Student: The target is a bacterial DUF4258 domain-containing protein, possibly just one domain of it: MAKKKEYFLTEHAKEEAIRRGIPLKLIDEVIQSPEQIVSTYSNRKIYQSRIEFDDKLYLVRIIVEETSPLTVITVYRTSNIKKYWSDEA

The starting design is a 68-residue minibinder: MKKEEYEEILIDLYSFVVELADKKKKQPANLRSISDLVERLIDDDDNAEKIFEEALKEVKIVLKELLQ

Backbone model:
């Protein structure tokens, strides 16, 4: 049984989601069940999942500060999946 | 400096100014410009240093506005 994470979006994150055409439902899905969580230089994390848009595969990356509740700082997508997909080999 | 280092540093700076803006309950217009430059650096660039320098100018503008 998966635990539900509590989070809120900054106003900027909401604006970016709309501008980039990333539905809030999709952001929720990535936050609740990310394929990967990647560390940055700072204490922030990137929650990311591979998602298909218009028959093309993208990596949706969500920058999260691990506060309680979580703070969604911003969201974007990139077709450059191989560059950012965390691969331990 | 490698391209990936420019990207990670810029993403961290961008995240910092977004959080600062949110705490100050402000929405500087230049946040969108920074977001666009981050996307350029991520997706399509042989000019990482140049894009990073452009983004730093926008970060400075945002910081001046937020710290007034």
């Amino acid at each position: 049984m998966a635990k539900k994470k509590e989070y809120f979006l900054t106003e900027h994150a909401k604006e970016e989601a709309i501008r980039r055409g990333i539905p809030l439902k999709l952001i929720d899905e990535v936050i609740q069940s990310p394929e990967q969580i990647v560390s940055t230089y700072s204490n922030r994390k990137i929650y990311q999942s591979r998602i298909e848009f218009d028959d093309k595969l993208y990596l949706v990356r969500i920058i999260v500060e691990e506060t309680s509740p979580l703070t969604v700082i911003t969201v974007y997508r990139t077709s450059n999946i191989k560059k950012y997909w965390s691969d331990e080999a | 400096m490698k391209k990936e280092e420019y990207e990670e540093i810029l993403i961290d700076l961008y995240s910092f100014v977004v959080e600062l803006a949110d705490k100050k309950k402000k929405q500087p217009a230049n946040l969108r410009s920074i977001s666009d430059l981050v996307e350029r650096l991520i997706d399509d660039d042989d000019n990482a240093e140049k894009i990073f320098e452009e983004a730093l100018k926008e970060v400075k503008i945002v910081l001046k506005e937020l710290l007034q």

How does it sit on the target?

Tutor: The structures and binding effects here are all computed, and would need experiments to confirm them. Two binder helices form the interface. On the first, E7 meets target K83 and Y84, I11 rests on target I63, and Y14 hydrogen-bonds to target H12 and T74. On the second, S35, D36 and E39 face target R19 and R20, while I42 and D43 lie by target Y76, T78 and Y84.

Student: The first round is E4Q, in helix 1, where E4 only grazes target K83. Is binding preserved?

Tutor: Yes, it is predicted to be essentially preserved. Q4 makes no lasting contact, so this position probably contributes little. The starting design remains the incumbent, the best so far, on which each change is made.

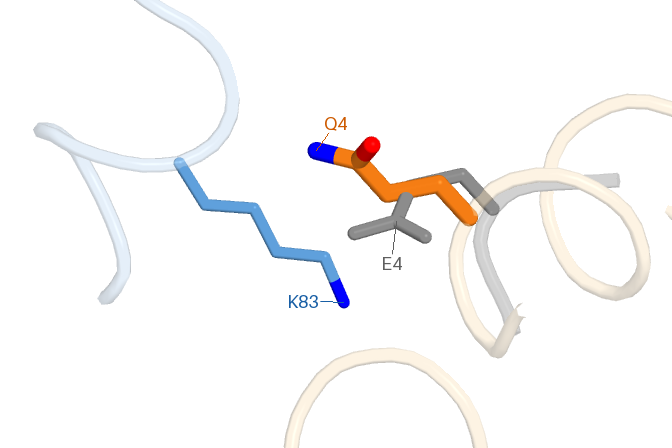
E4Q beside target K83, with the old side chain gray, the new one orange and the target's residues blue. Throughout, dashed lines are the polar contacts of just the one model drawn; the text follows the consensus of the predictions, so the two can differ.

Student: E8W+I11W replaces residues resting on target Y41 and I63, respectively. How does binding shift, if at all?

Tutor: Predicted binding doesn't shift. W8 still touches target Y41, and W11 spreads across target I63, T74 and Y76. However, binder E7, E19 and D43 lose polar links to target Y84, R44 and T78, which may offset the extra packing.

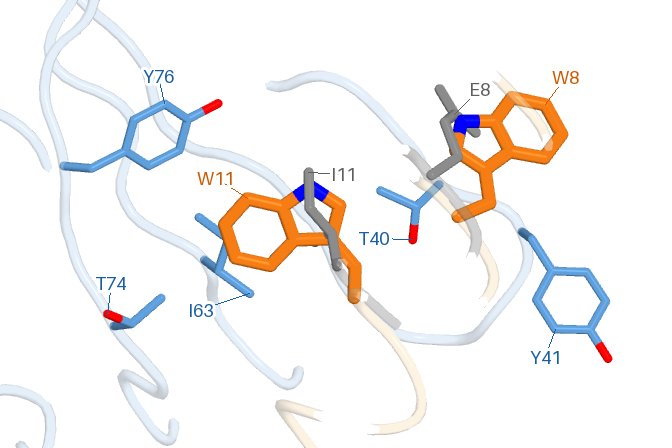
E8W+I11W with target T40, Y41, I63, T74 and Y76.

Student: In helix 2, E39 forms a salt bridge with target R20. How does E39D fare against the incumbent?

Tutor: About equally, in the model. The shorter acid still reaches target R20, which probably explains the tie, although a few contacts come and go elsewhere.

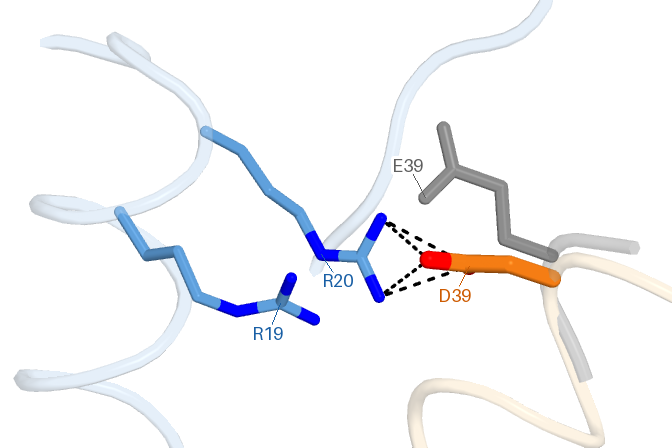
E39D with target R19 and R20.

Student: V18A trims a helix 1 valine nestled against target T10, H12 and I73. Is binding preserved?

Tutor: Essentially, according to the prediction. A18 only brushes target H12 and I73. Either the valine's packing is worth little, or new contacts from binder E7 and D45 to target K83 compensate.

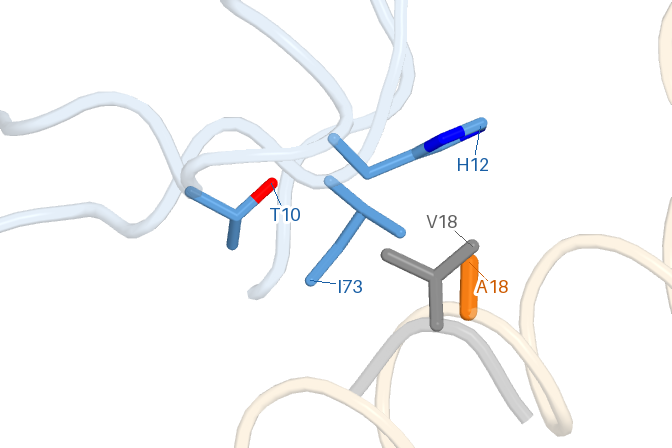
V18A with target T10, H12 and I73.

Student: E8Q removes the charge from the residue lying on target Y41. Does binding shift?

Tutor: No shift is predicted. Q8 touches target T40 and Y41 and hydrogen-bonds to the latter's backbone. Glutamate, tryptophan and glutamine all serve, suggesting a tolerant position.

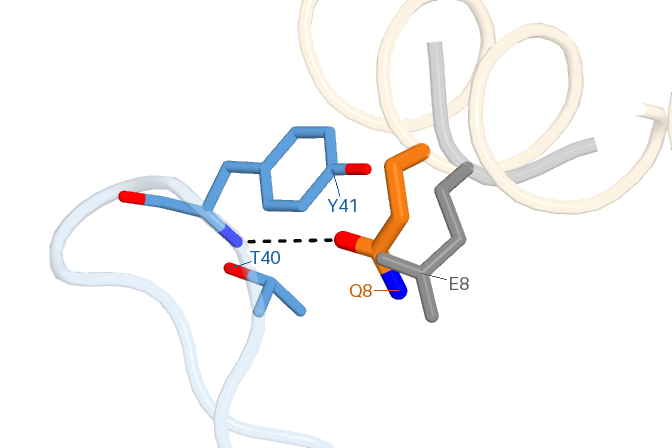
E8Q with target T40 and Y41.

Student: D43, in helix 2, hydrogen-bonds to target T78. How does D43R fare?

Tutor: It fares worse in the prediction. R43 finds no stable partner, and binder D12 loses its salt bridge to target R44. Earlier rounds lost the T78 bond without penalty, so the trouble may be a positive charge near target R77.

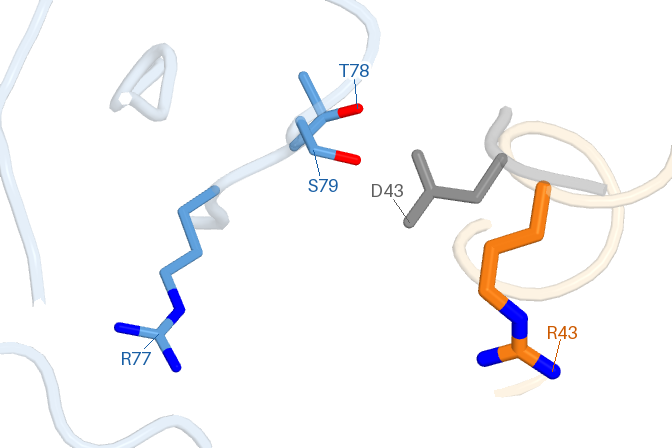
D43R with target R77, T78 and S79.

Student: Q27I alters a loop residue that skims target E11, H12 and E15. Is binding preserved?

Tutor: Yes, modelled binding is about the same. I27 leans on target E11 and E15, but a hydrophobic group presumably gains little from such charged neighbours.

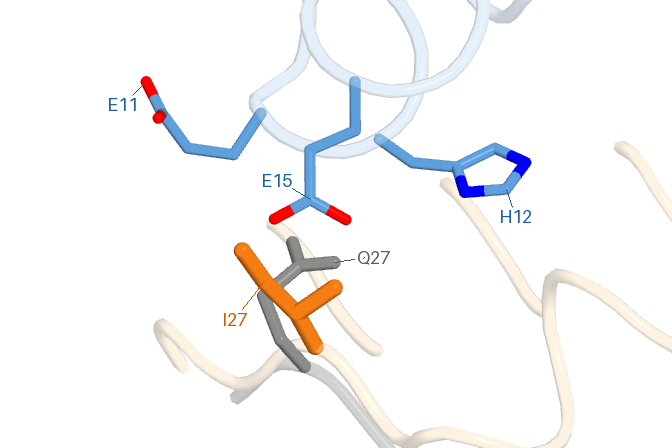
Q27I with target E11, H12 and E15.

Student: In helix 2, I42 presses against target Y76 and Y84. How does binding shift with I42A?

Tutor: Predicted binding shifts sharply upward, and this becomes the incumbent. A42 sits against target T78 and Y84, and its backbone hydrogen-bonds to target N80. Binder V38 now reaches target Y76, the backbone of binder L41 bonds to target K83, and binder D36 pairs with target R20. The bulky isoleucine probably kept the helix from settling against the target.

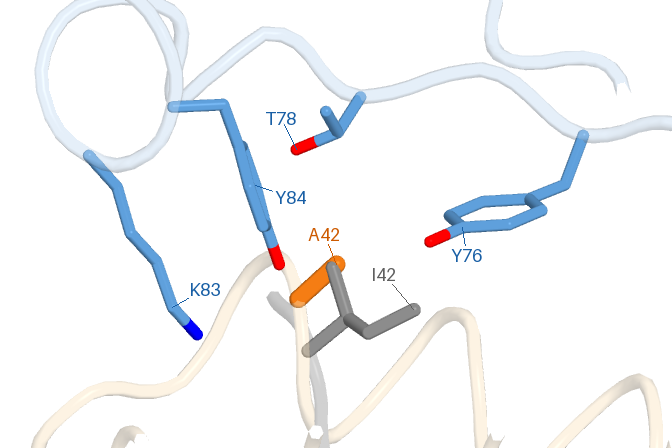
I42A with target Y76, T78, K83 and Y84.

Student: With I42A carried forward, next is E7W. E7 has a salt bridge to target K83, and both touches and hydrogen-bonds to target Y84. How does the change fare?

Tutor: Worse, by prediction. W7 contacts target I46, R61, Y76 and Y84 and hydrogen-bonds to Y76, but the glutamate's polar links are gone, and binder A42 leaves target T78. The large ring may disturb the seating of helix 2.

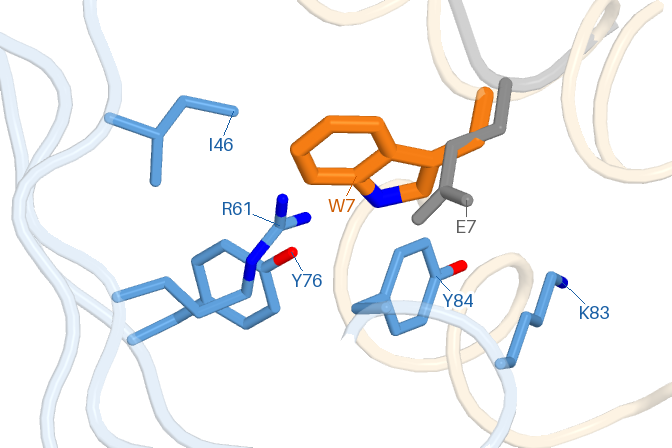
E7W with target I46, R61, Y76, K83 and Y84.

Student: D43 hydrogen-bonds to target T78, and D45, in the following loop, to target N80. Is binding preserved with D43Y+D45Y?

Tutor: It is expected to be essentially preserved. Y43 keeps the bond to target T78, packs there and bonds to the backbone of target S79, while Y45 lies on target K83. Binder L41 and A42 lose their links to target K83 and T78, respectively, perhaps cancelling the gains.

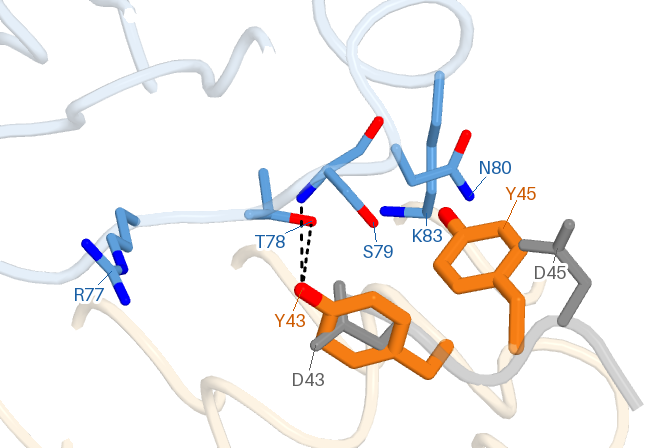
D43Y+D45Y with target R77, T78, S79, N80 and K83.

Student: L41, in helix 2, bonds to target K83 through its own backbone. Does L41M shift binding?

Tutor: Computed binding shifts upward, so L41M joins I42A in the incumbent. M41 makes the same backbone bond, and binder E7 loses its salt bridge to target K83. The contacts don't explain this gain.

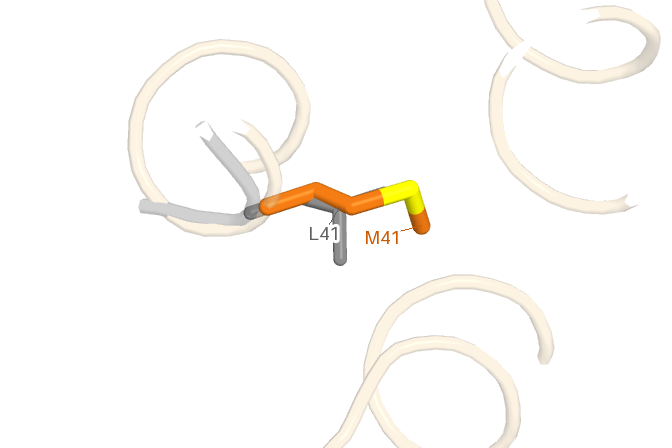
L41M, with no target residue near enough to be drawn.

Student: D12N+E39Y changes both helices. D12 hydrogen-bonds to target S42 and pairs with target R44, while E39 lies against target R20 in a salt bridge. How does this variant fare?

Tutor: It is predicted to fare better, and both changes are carried forward. N12 hydrogen-bonds to target T40 and R44 and touches target Y41. Y39 lies against target R20, Y76 and R77 and bonds to the R77 backbone. Binder E7 regains its salt bridge, and binder E8 and I11 add contacts with target T40 and Y76. An aromatic ring can pack along arginine side chains, and an amide can both donate and accept hydrogen bonds, so either change could be responsible.

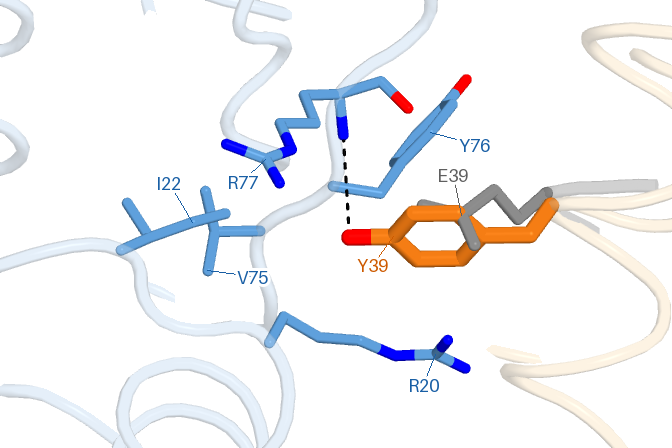
E39Y with target R20, I22, V75, Y76 and R77.

Student: In helix 1, E19 pairs with target R44 and touches target I73, but sits near the like charge of target E65. Is binding preserved with E19L?

Tutor: Yes, essentially, in the model. L19 keeps the contact with target I73, and the backbone of binder N12 bonds to target R44. Losing an attraction and a repulsion together may roughly balance out.

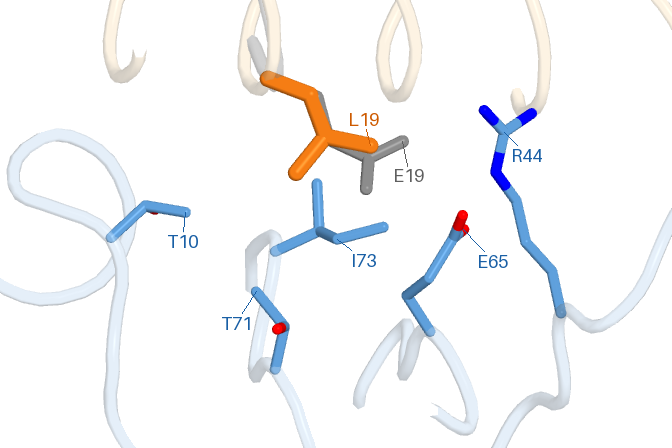
E19L with target T10, R44, E65, T71 and I73.

Student: Further along that helix, D22 touches target T10 and bonds to the backbone of target E11. How does binding shift with D22E?

Tutor: It isn't predicted to shift. E22 makes the same contacts, so either length of acid seems to fit.

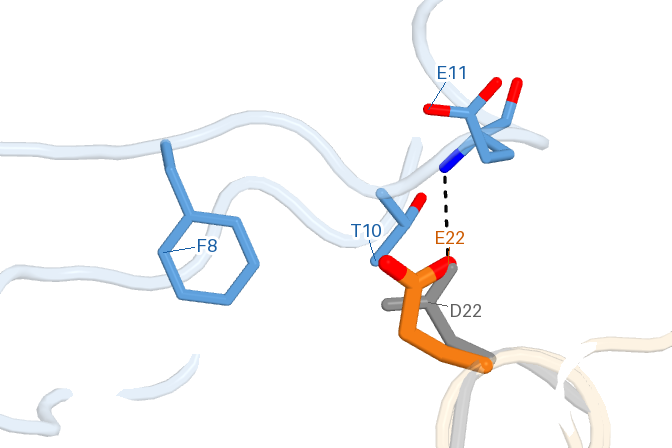
D22E with target F8, T10 and E11.

Student: V18L enlarges the valine that meets target T10, H12 and I73. How does it fare against the incumbent?

Tutor: It fares worse in the model. L18 keeps target H12 and I73 but trades T10 for T74, and binder S15 and E19 come away from target I73. Since alanine was tolerated earlier, room here is probably limited.

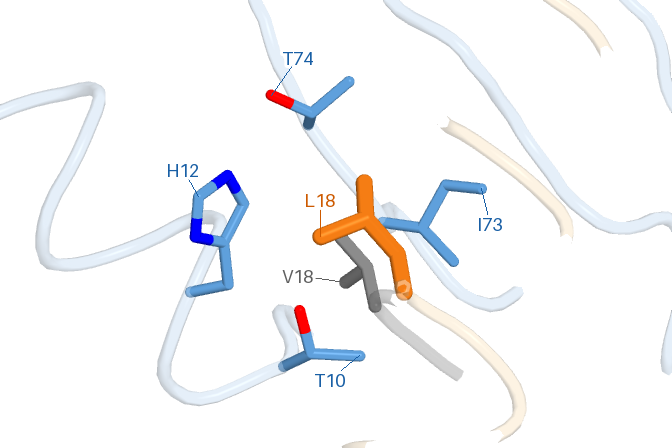
V18L with target T10, H12, I73 and T74.

Student: Q27K puts a positive charge on the loop residue that lightly touches target E11, H12 and E15. Is binding preserved?

Tutor: Yes, predicted binding is essentially unchanged. K27 forms a salt bridge with target E15, but on a loop, competition from water may leave that worth little.

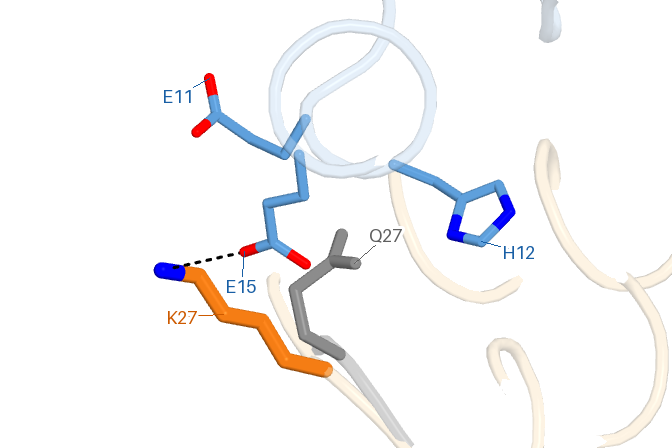
Q27K with target E11, H12 and E15.

Student: Which design is best overall?

Tutor: The one carrying D12N+E39Y+L41M+I42A. It is predicted to bind far better than the start, with a confidently modelled interface: MKKEEYEEILINLYSFVVELADKKKKQPANLRSISDLVYRMADDDDNAEKIFEEALKEVKIVLKELLQ

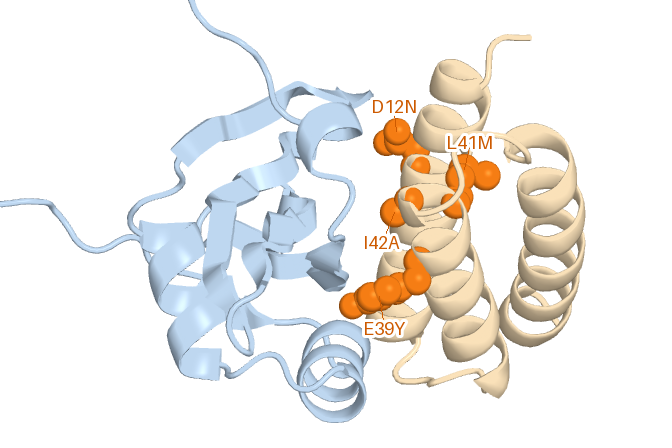
The final complex, with the target pale blue, the binder pale orange and side chains that differ from the start as orange spheres.

Student: So what does this target want from a binder?

Tutor: The predictions favor two closely seated helices. On the binder's second helix, the clearest preference is a small residue at 42, facing target T78 and Y84. Methionine at 41 also helps, for unclear reasons. Tyrosine at 39, against target R20, Y76 and R77, is favored together with asparagine at 12 on the first helix, beside target T40 and R44.

The favored design also keeps glutamate at 7 for target K83 and Y84, a hydrophobic residue at 11 for target I63, a compact one at 18, and a hydrogen-bonding partner for target T78 at 43. Binder Y14, S35 and D36 supply further polar contacts, though no round tests them. Binder positions 4, 8, 19, 22 and 27 accept the changes tried without benefit.

The predictions argue against isoleucine at 42, tryptophan at 7, leucine at 18 and arginine at 43. At these sites, a larger side chain seems to cost more than it gains.